# Substitutions in a minibinder against ribonuclease VapC

The target was ribonuclease VapC.

Target sequence: MIILDTNVISELLIPAPNAAVSKWLGVQHASSVFTTAITEAEILYGLRLLPHGRRRSDLETAILPIFNEDMSGRVLPFDRDAADVYAIIATDRRNAGRPISQFDAQIAAIAISRGASLATRNVSDFEGIGLQIINPWENR

Starting binder: MSERERRRAELRREGRRALRENGQSGFFQQVKRVAPLDSEELHRNVMRHRAEDRGNTPQAKARARRRR

The predicted pose of the binder on its target:
């Protein structure tokens, strides 16, 4: 189980994604690739900031089925198991003087509660919390 | 066999191999549909959202105050 962080999904949506990221995704088994409701929320937020018009409607038409159809059943919620892990991560990092941001902590908590790896460009933000990190930009 | 028949057989083998090796045809196809669209502002909106979240930690705010 590999969870795609928001920066991985967002990279895949630009016109010319990084070749290493595209290649890395292309060799993953579809049943092993997940994302989170947190990432979906961030993509939806970005869509809603676009001016109304054909560009926004075209992007919505192309992107929303990714979450609703292609990844149906693989968009993981922030549930009670993740909440227990979140409290541990967030307080441990606060007490160490290295606070983790709310969205990073929520995504990490989902991943850890599921025993999943996290694919992200931001390796340093997730270090030291018992999470297996994959950086598709630097992983062949 | 004719060249046409040979070509069709080759295409079928290539198609079956790609499906077995990737296993992501639906997700990969949807991502490709976004590629011709003007998504750069969407990308900036999404990246800024997470960067703003990271700028709201107590440590990030403390650093900002010290730079003043």
């Amino acid at each position: 189980m590999i969870i795609l962080d928001t920066n991985v999904i967002s990279e895949l949506l630009i016109p010319a994604p990084n070749a290493a990221v595209s290649k890395w995704l292309g060799v993953q088994h579809a049943s092993s690739v997940f994302t989170t409701a947190i990432t979906e929320a961030e993509i939806l937020y970005g869509l809603r900031l676009l001016p109304h018009g054909r560009r926004r409607s075209d992007l919505e038409t192309a992107i929303l089925p990714i979450f609703n159809e292609d990844m149906s059943g693989r968009v993981l919620p922030f549930d009670r198991d993740a909440a227990d892990v979140y409290a541990i991560i967030a307080t441990d990092r606060r007490n160490a003087g290295r606070p983790i941001s709310q969205f990073d902590a929520q995504i990490a908590a989902i991943a850890i509660s599921r025993g999943a790896s996290l694919a992200t460009r931001n390796v340093s933000d997730f270090e030291g919390i018992g999470l297996q990190i994959i950086n598709p930009w630097e992983n062949r | 066999m004719s060249e046409r028949e040979r070509r069709r057989a080759e295409l079928r083998r290539e198609g079956r191999r790609a499906l077995r090796e990737n296993g992501q045809s639906g997700f990969f196809q949807q991502v490709k549909r976004v590629a011709p669209l003007d998504s750069e502002e969407l990308h900036r909106n999404v990246m800024r959202h997470r960067a703003e979240d990271r700028g709201n930690t107590p440590q990030a705010k403390a650093r900002a105050r010290r730079r003043r």

All structures and effects on binding reported here came from computation, and none was measured experimentally.

## 1. Positions 27 and 35

The first design changed the binder's F to E at position 27 and A to L at position 35. F27 had rested against target L12, L25, I66 and M71, while A35 had grazed target P15. Predicted binding was weaker, so the starting binder remained the reference. L35 leaned on target P15, but E27 reached only target A30. A carboxylate probably suited this hydrophobic patch poorly, though either substitution could have contributed.

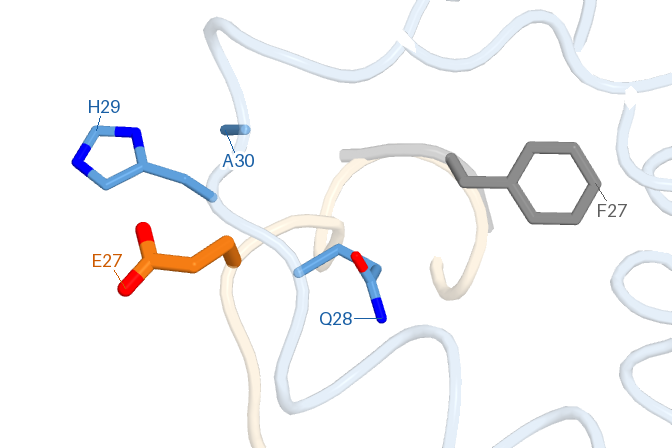
F to E at position 27 near target Q28, H29 and A30, with the old binder overlaid on the new pose (old side chain gray, new orange, target blue). Throughout, dashed lines are the polar contacts of just the one model drawn; the discussion ignores those that don't recur across predictions.

## 2. Positions 24 and 49

The substitutions were Q to T at position 24 and H to V at position 49. Q24 had hydrogen-bonded to the target backbone at L25 and Q28, while H49 had bonded to target E42 and touched Y45 and F103. The pair was expected to reduce affinity and was dropped. In a shifted pose, T24 still made backbone bonds, but V49 kept only target Y45. Valine may have been too short to reach F103.

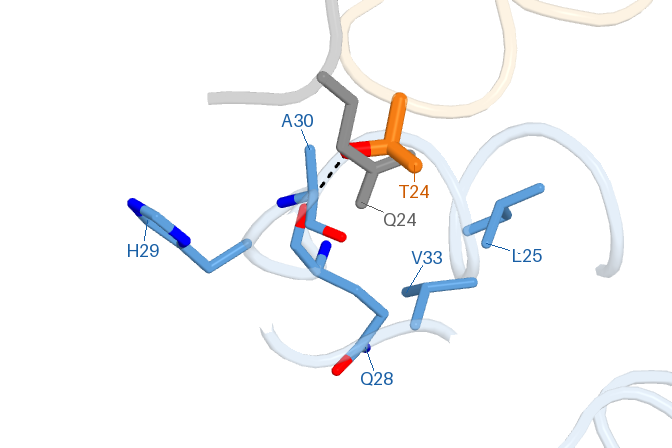
Q to T at position 24, with target L25, Q28, A30 and V33.

## 3. Positions 21 and 22

This design changed E to D at position 21 and N to S at position 22. E21 had no lasting partner, and N22 had only skimmed the target around Q28. Predicted binding was essentially unchanged, and the reference stood. Neither new residue engaged the target, suggesting that these positions contributed little.

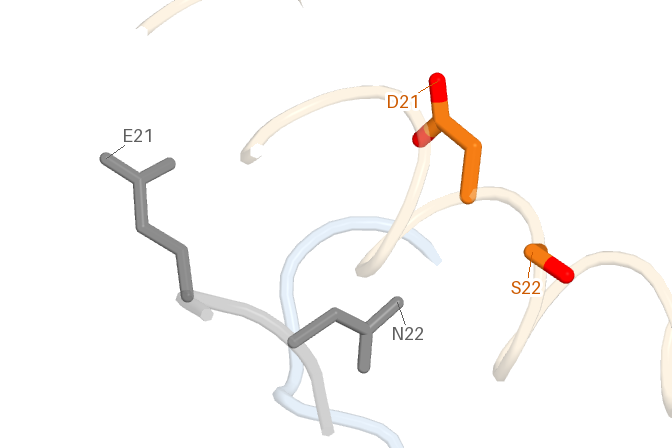
E to D at position 21 and N to S at position 22, with the old binder overlaid and no target residue near enough to draw.

## 4. Positions 11 and 25

Next came L to I at position 11 and S to V at position 25, where neither old residue had consistently touched the target. Predicted binding was stronger, and this design became the reference. The pose shifted, placing I11 against target D58, T61 and A62, and V25 against target L25. Binder R7 also formed a salt bridge with target D58. Engaging the first helix and adding nonpolar contact may both have helped.

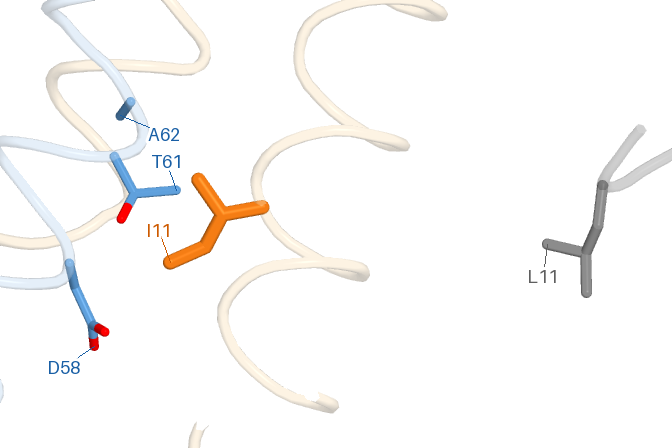
L to I at position 11 beside target D58, T61 and A62, with the old binder overlaid.

## 5. Positions 31 and 32

The design combined V to Y at position 31 with K to Y at position 32. V31 had nestled among target L13, A62 and I63, and K32 had lain along target I14, P15 and P17. Modelled affinity fell, so neither substitution was kept. Y31 retained only A62, while Y32 lost P17 and a hydrogen bond to the P15 backbone. The rings were possibly too bulky for these sites.

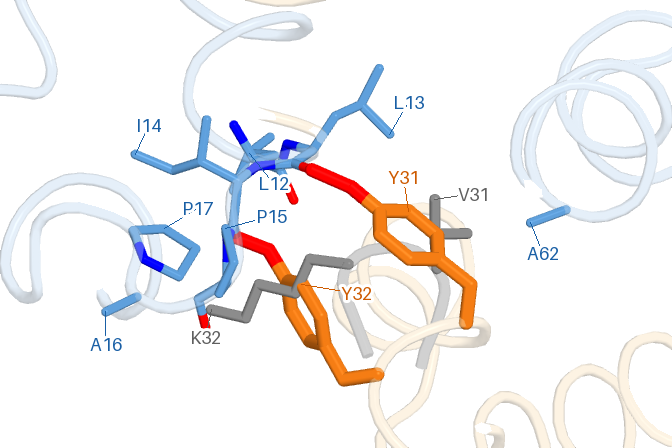
V to Y at position 31 and K to Y at position 32, with target L12 through P17 and A62.

## 6. Positions 34 and 54

Here the substitutions were V to F at position 34 and R to K at position 54. V34 had touched target D58, while R54 had met target S101 and formed salt bridges with D104 and D125. Predicted binding was far weaker, and the reference stayed. F34 found no stable partner, and K54 kept the bridges but lost S101. Binder I11 and V31 also lost contacts, so the larger ring may have unsettled nearby packing, although its effect was not isolated.

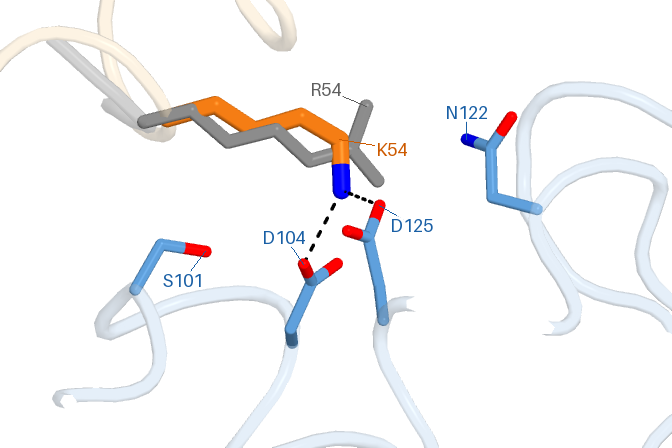
R to K at position 54, with target S101, D104, N122 and D125.

## 7. Positions 7 and 49

This design carried R to K at position 7 and H to D at position 49. R7 had paired with target D58, and H49 had contacted target E42, Y45 and F103. The combination was expected to reduce affinity and was set aside. The pose shifted, K7 lost the salt bridge, and D49 sat near target E42 without reaching F103. Like-charge repulsion and lost aromatic contact were plausible causes.

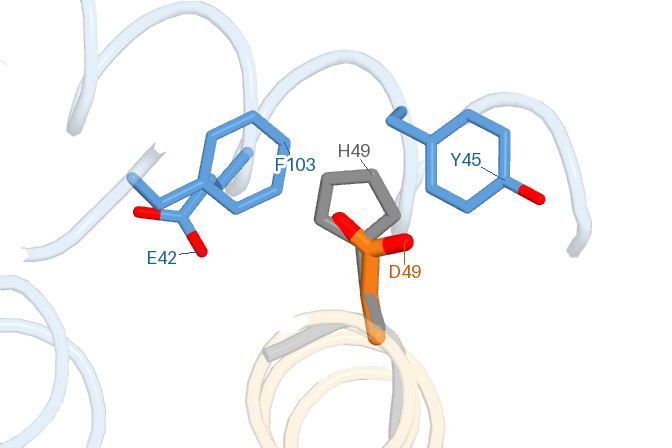
H to D at position 49, with target E42, Y45 and F103.

## 8. Positions 4 and 45

The substitutions were R to Y at position 4 and N to F at position 45. R4 had hydrogen-bonded to target S57, and N45 to the backbone of target G46. Computed affinity hardly moved, leaving the reference in place. Y4 only brushed S57, while F45 lay against target L49 and L50. Nonpolar contact may have offset the lost bonds.

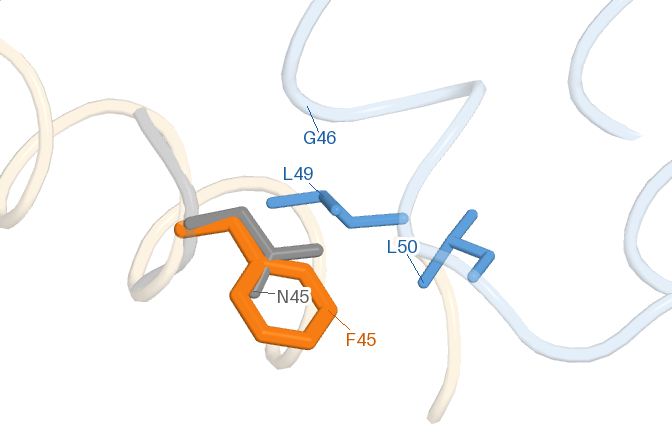
N to F at position 45, with target G46, L49 and L50.

## 9. Positions 24 and 27

The design changed Q to L at position 24 and F to A at position 27. In the reference, Q24 had made glancing contact with target L25, V33, M71 and R74, and F27 had touched only target I66. Predicted binding was far stronger, making this the new reference. L24 settled against V33 and M71, and A27 still reached I66. Leucine probably matched this hydrophobic surface better than glutamine, and the ring at 27 appeared dispensable, but the two effects were not separated. Binder H49 lost its bond to target E42.

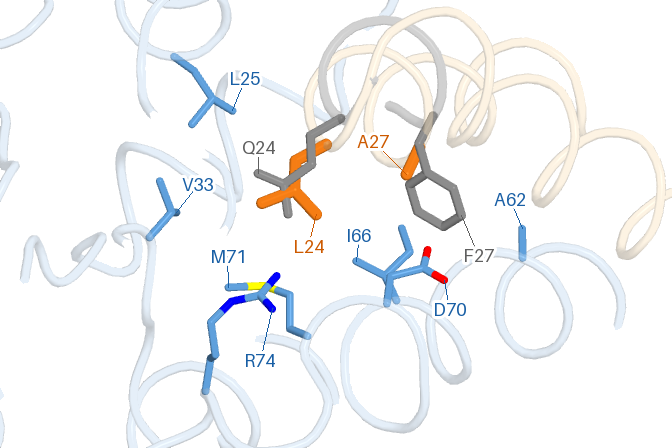
Q to L at position 24 and F to A at position 27, with target L25, V33, I66 and M71.

## 10. Positions 32 and 38

Next were K to A at position 32 and D to A at position 38. K32 had bonded to the backbone of target P15, and D38 had formed a salt bridge with target R55. The pair was expected to enhance affinity and was carried forward as the reference. Both polar interactions disappeared, yet A32 still touched target I14 and P15, and A38 target R55 and L59. Binder Q29 gained a bond to the target's I14 backbone. Alanine may have helped by favoring helix and avoiding the cost of burying charge.

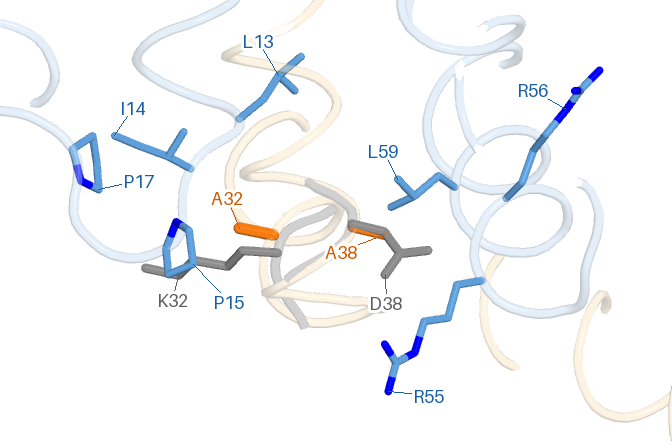
K to A at position 32 and D to A at position 38, with target I14, P15, R55 and L59.

## 11. Positions 28 and 43

This design paired F to L at position 28 with H to Y at position 43. F28 had sat among target I9, L12, L13, L25 and I66, and H43 had hydrogen-bonded to target S10. Predicted binding stayed about level, and neither was adopted. L28 kept L12, L13 and I66, while Y43 touched target S10 and I14 without the bonds. Covering these surfaces perhaps mattered more than the exact side chain.

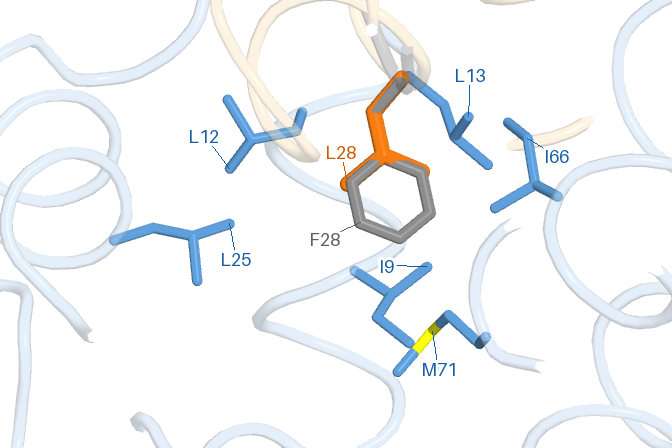
F to L at position 28, with target I9, L12, L13, L25 and I66.

## 12. Positions 38 and 45

The substitutions were A to G at position 38 and N to L at position 45. A38 had contacted target R55 and L59, and N45 target G46 and L49. No real change in affinity was predicted, so the reference held. G38 made only faint contact, and L45 exchanged the G46 backbone bond for contact with target L50. Small gains and losses may have cancelled.

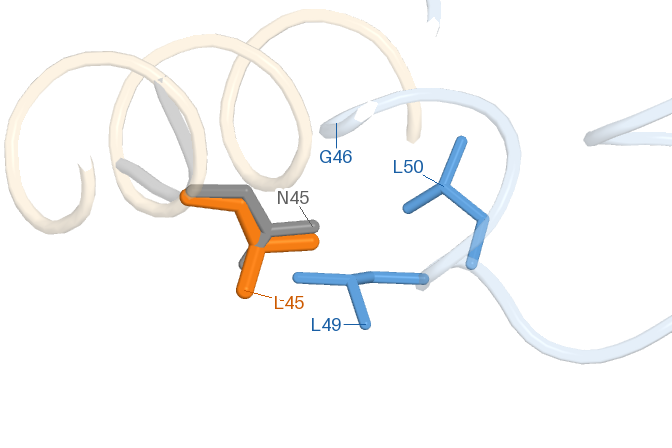
N to L at position 45, with target G46, L49 and L50.

## 13. Positions 8 and 37

The design changed R to E at position 8 and L to I at position 37. R8 had rested on target T61, and L37 had grazed target R55. Modelled binding was much the same, and the reference was retained. Both new residues kept those contacts, suggesting that the charge at position 8 mattered little.

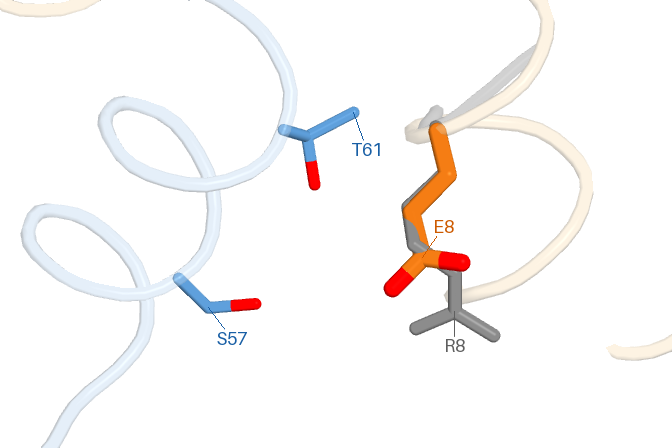
R to E at position 8, with target S57 and T61.

## 14. Positions 7 and 45

Here R to K at position 7 accompanied N to F at position 45. R7 had formed the salt bridge with target D58, and N45 the backbone bond with target G46. Expected affinity was about equal, and neither was kept. K7 lost the bridge, while F45 again met target L49 and L50. This tolerance of lysine pointed to position 49 as the likelier problem in design 7, although the backgrounds differed.

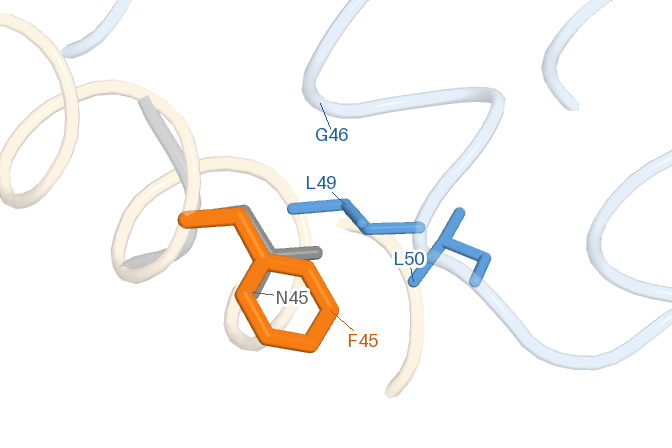
N to F at position 45 beside target G46, L49 and L50.

## 15. Positions 11 and 46

This design combined I to K at position 11 with V to G at position 46. I11 had lain against target D58, T61 and A62, and V46 against target I43. The pair was expected to reduce affinity sharply and was discarded. K11 disengaged, binder R7, R8 and R12 lost contacts, and G46 no longer reached I43. A loosened first helix, a gap left by glycine, or both could explain the loss.

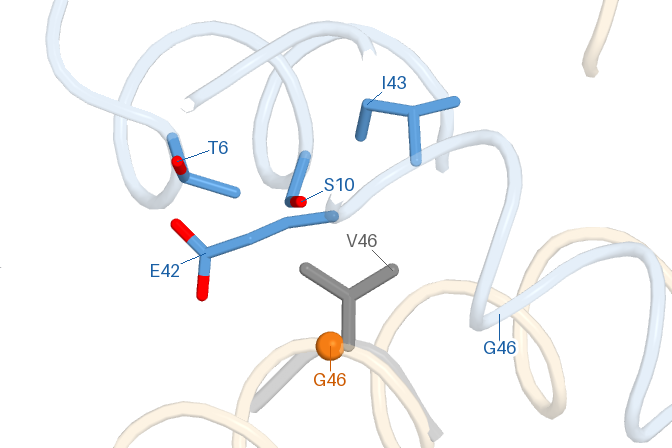
V to G at position 46, with target T6, S10, E42 and I43.

## 16. Positions 39 and 49

The substitutions were S to T at position 39 and H to R at position 49. S39 had bonded to the backbone of target L13, and H49 had touched target Y45 and F103. Predicted binding was comparable, and the reference stood. T39 kept the bond and added target L59, while R49 retained both aromatic partners. Unlike valine or aspartate, arginine was apparently long enough to span them.

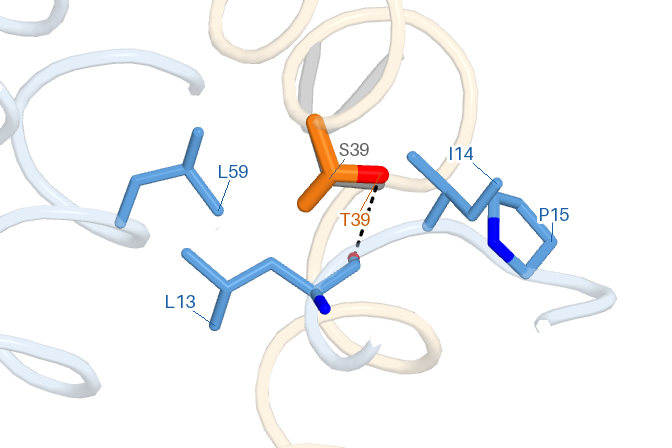
S to T at position 39, with target L13, I14, P15 and L59.

## The best design and what the predictions favored

Design 10 ranked best, with far stronger predicted binding than the start. It carried the substitutions from designs 4, 9 and 10, giving the binder I11, L24, V25, A27, A32 and A38.

Final binder: MSERERRRAEIRREGRRALRENGLVGAFQQVARVAPLASEELHRNVMRHRAEDRGNTPQAKARARRRR

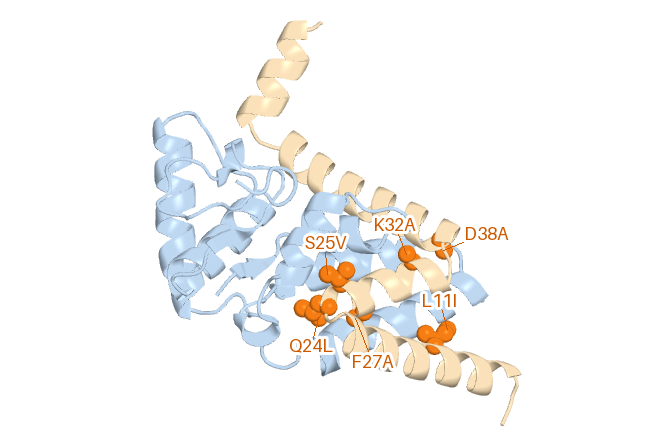
The final complex, with the target pale blue, the binder pale orange and side chains differing from the start as orange spheres.

Because substitutions came in pairs, preferences at single positions remained inferences. The predictions favored aliphatic binder residues on the target's helical surfaces: I11 against T61 and A62, L24 against V33 and M71, V25 against L25, V31 against L13 and I63, and V46 against I43. Alanine sufficed at binder positions 27, 32 and 38, position 28 accepted F or L, and position 49 suited H or R, both of which reached target Y45 and F103. Binder R50 and R54 faced the target's acidic D5, E42, D104 and D125, although the need for their charge was never tested.

Binder positions 8, 21, 22, 37 and 45 tolerated the changes tried. The predictions disfavored designs with charge at 11 or 27, aromatic bulk at 31, 32 or 34, glycine at 46, or a short side chain at 49.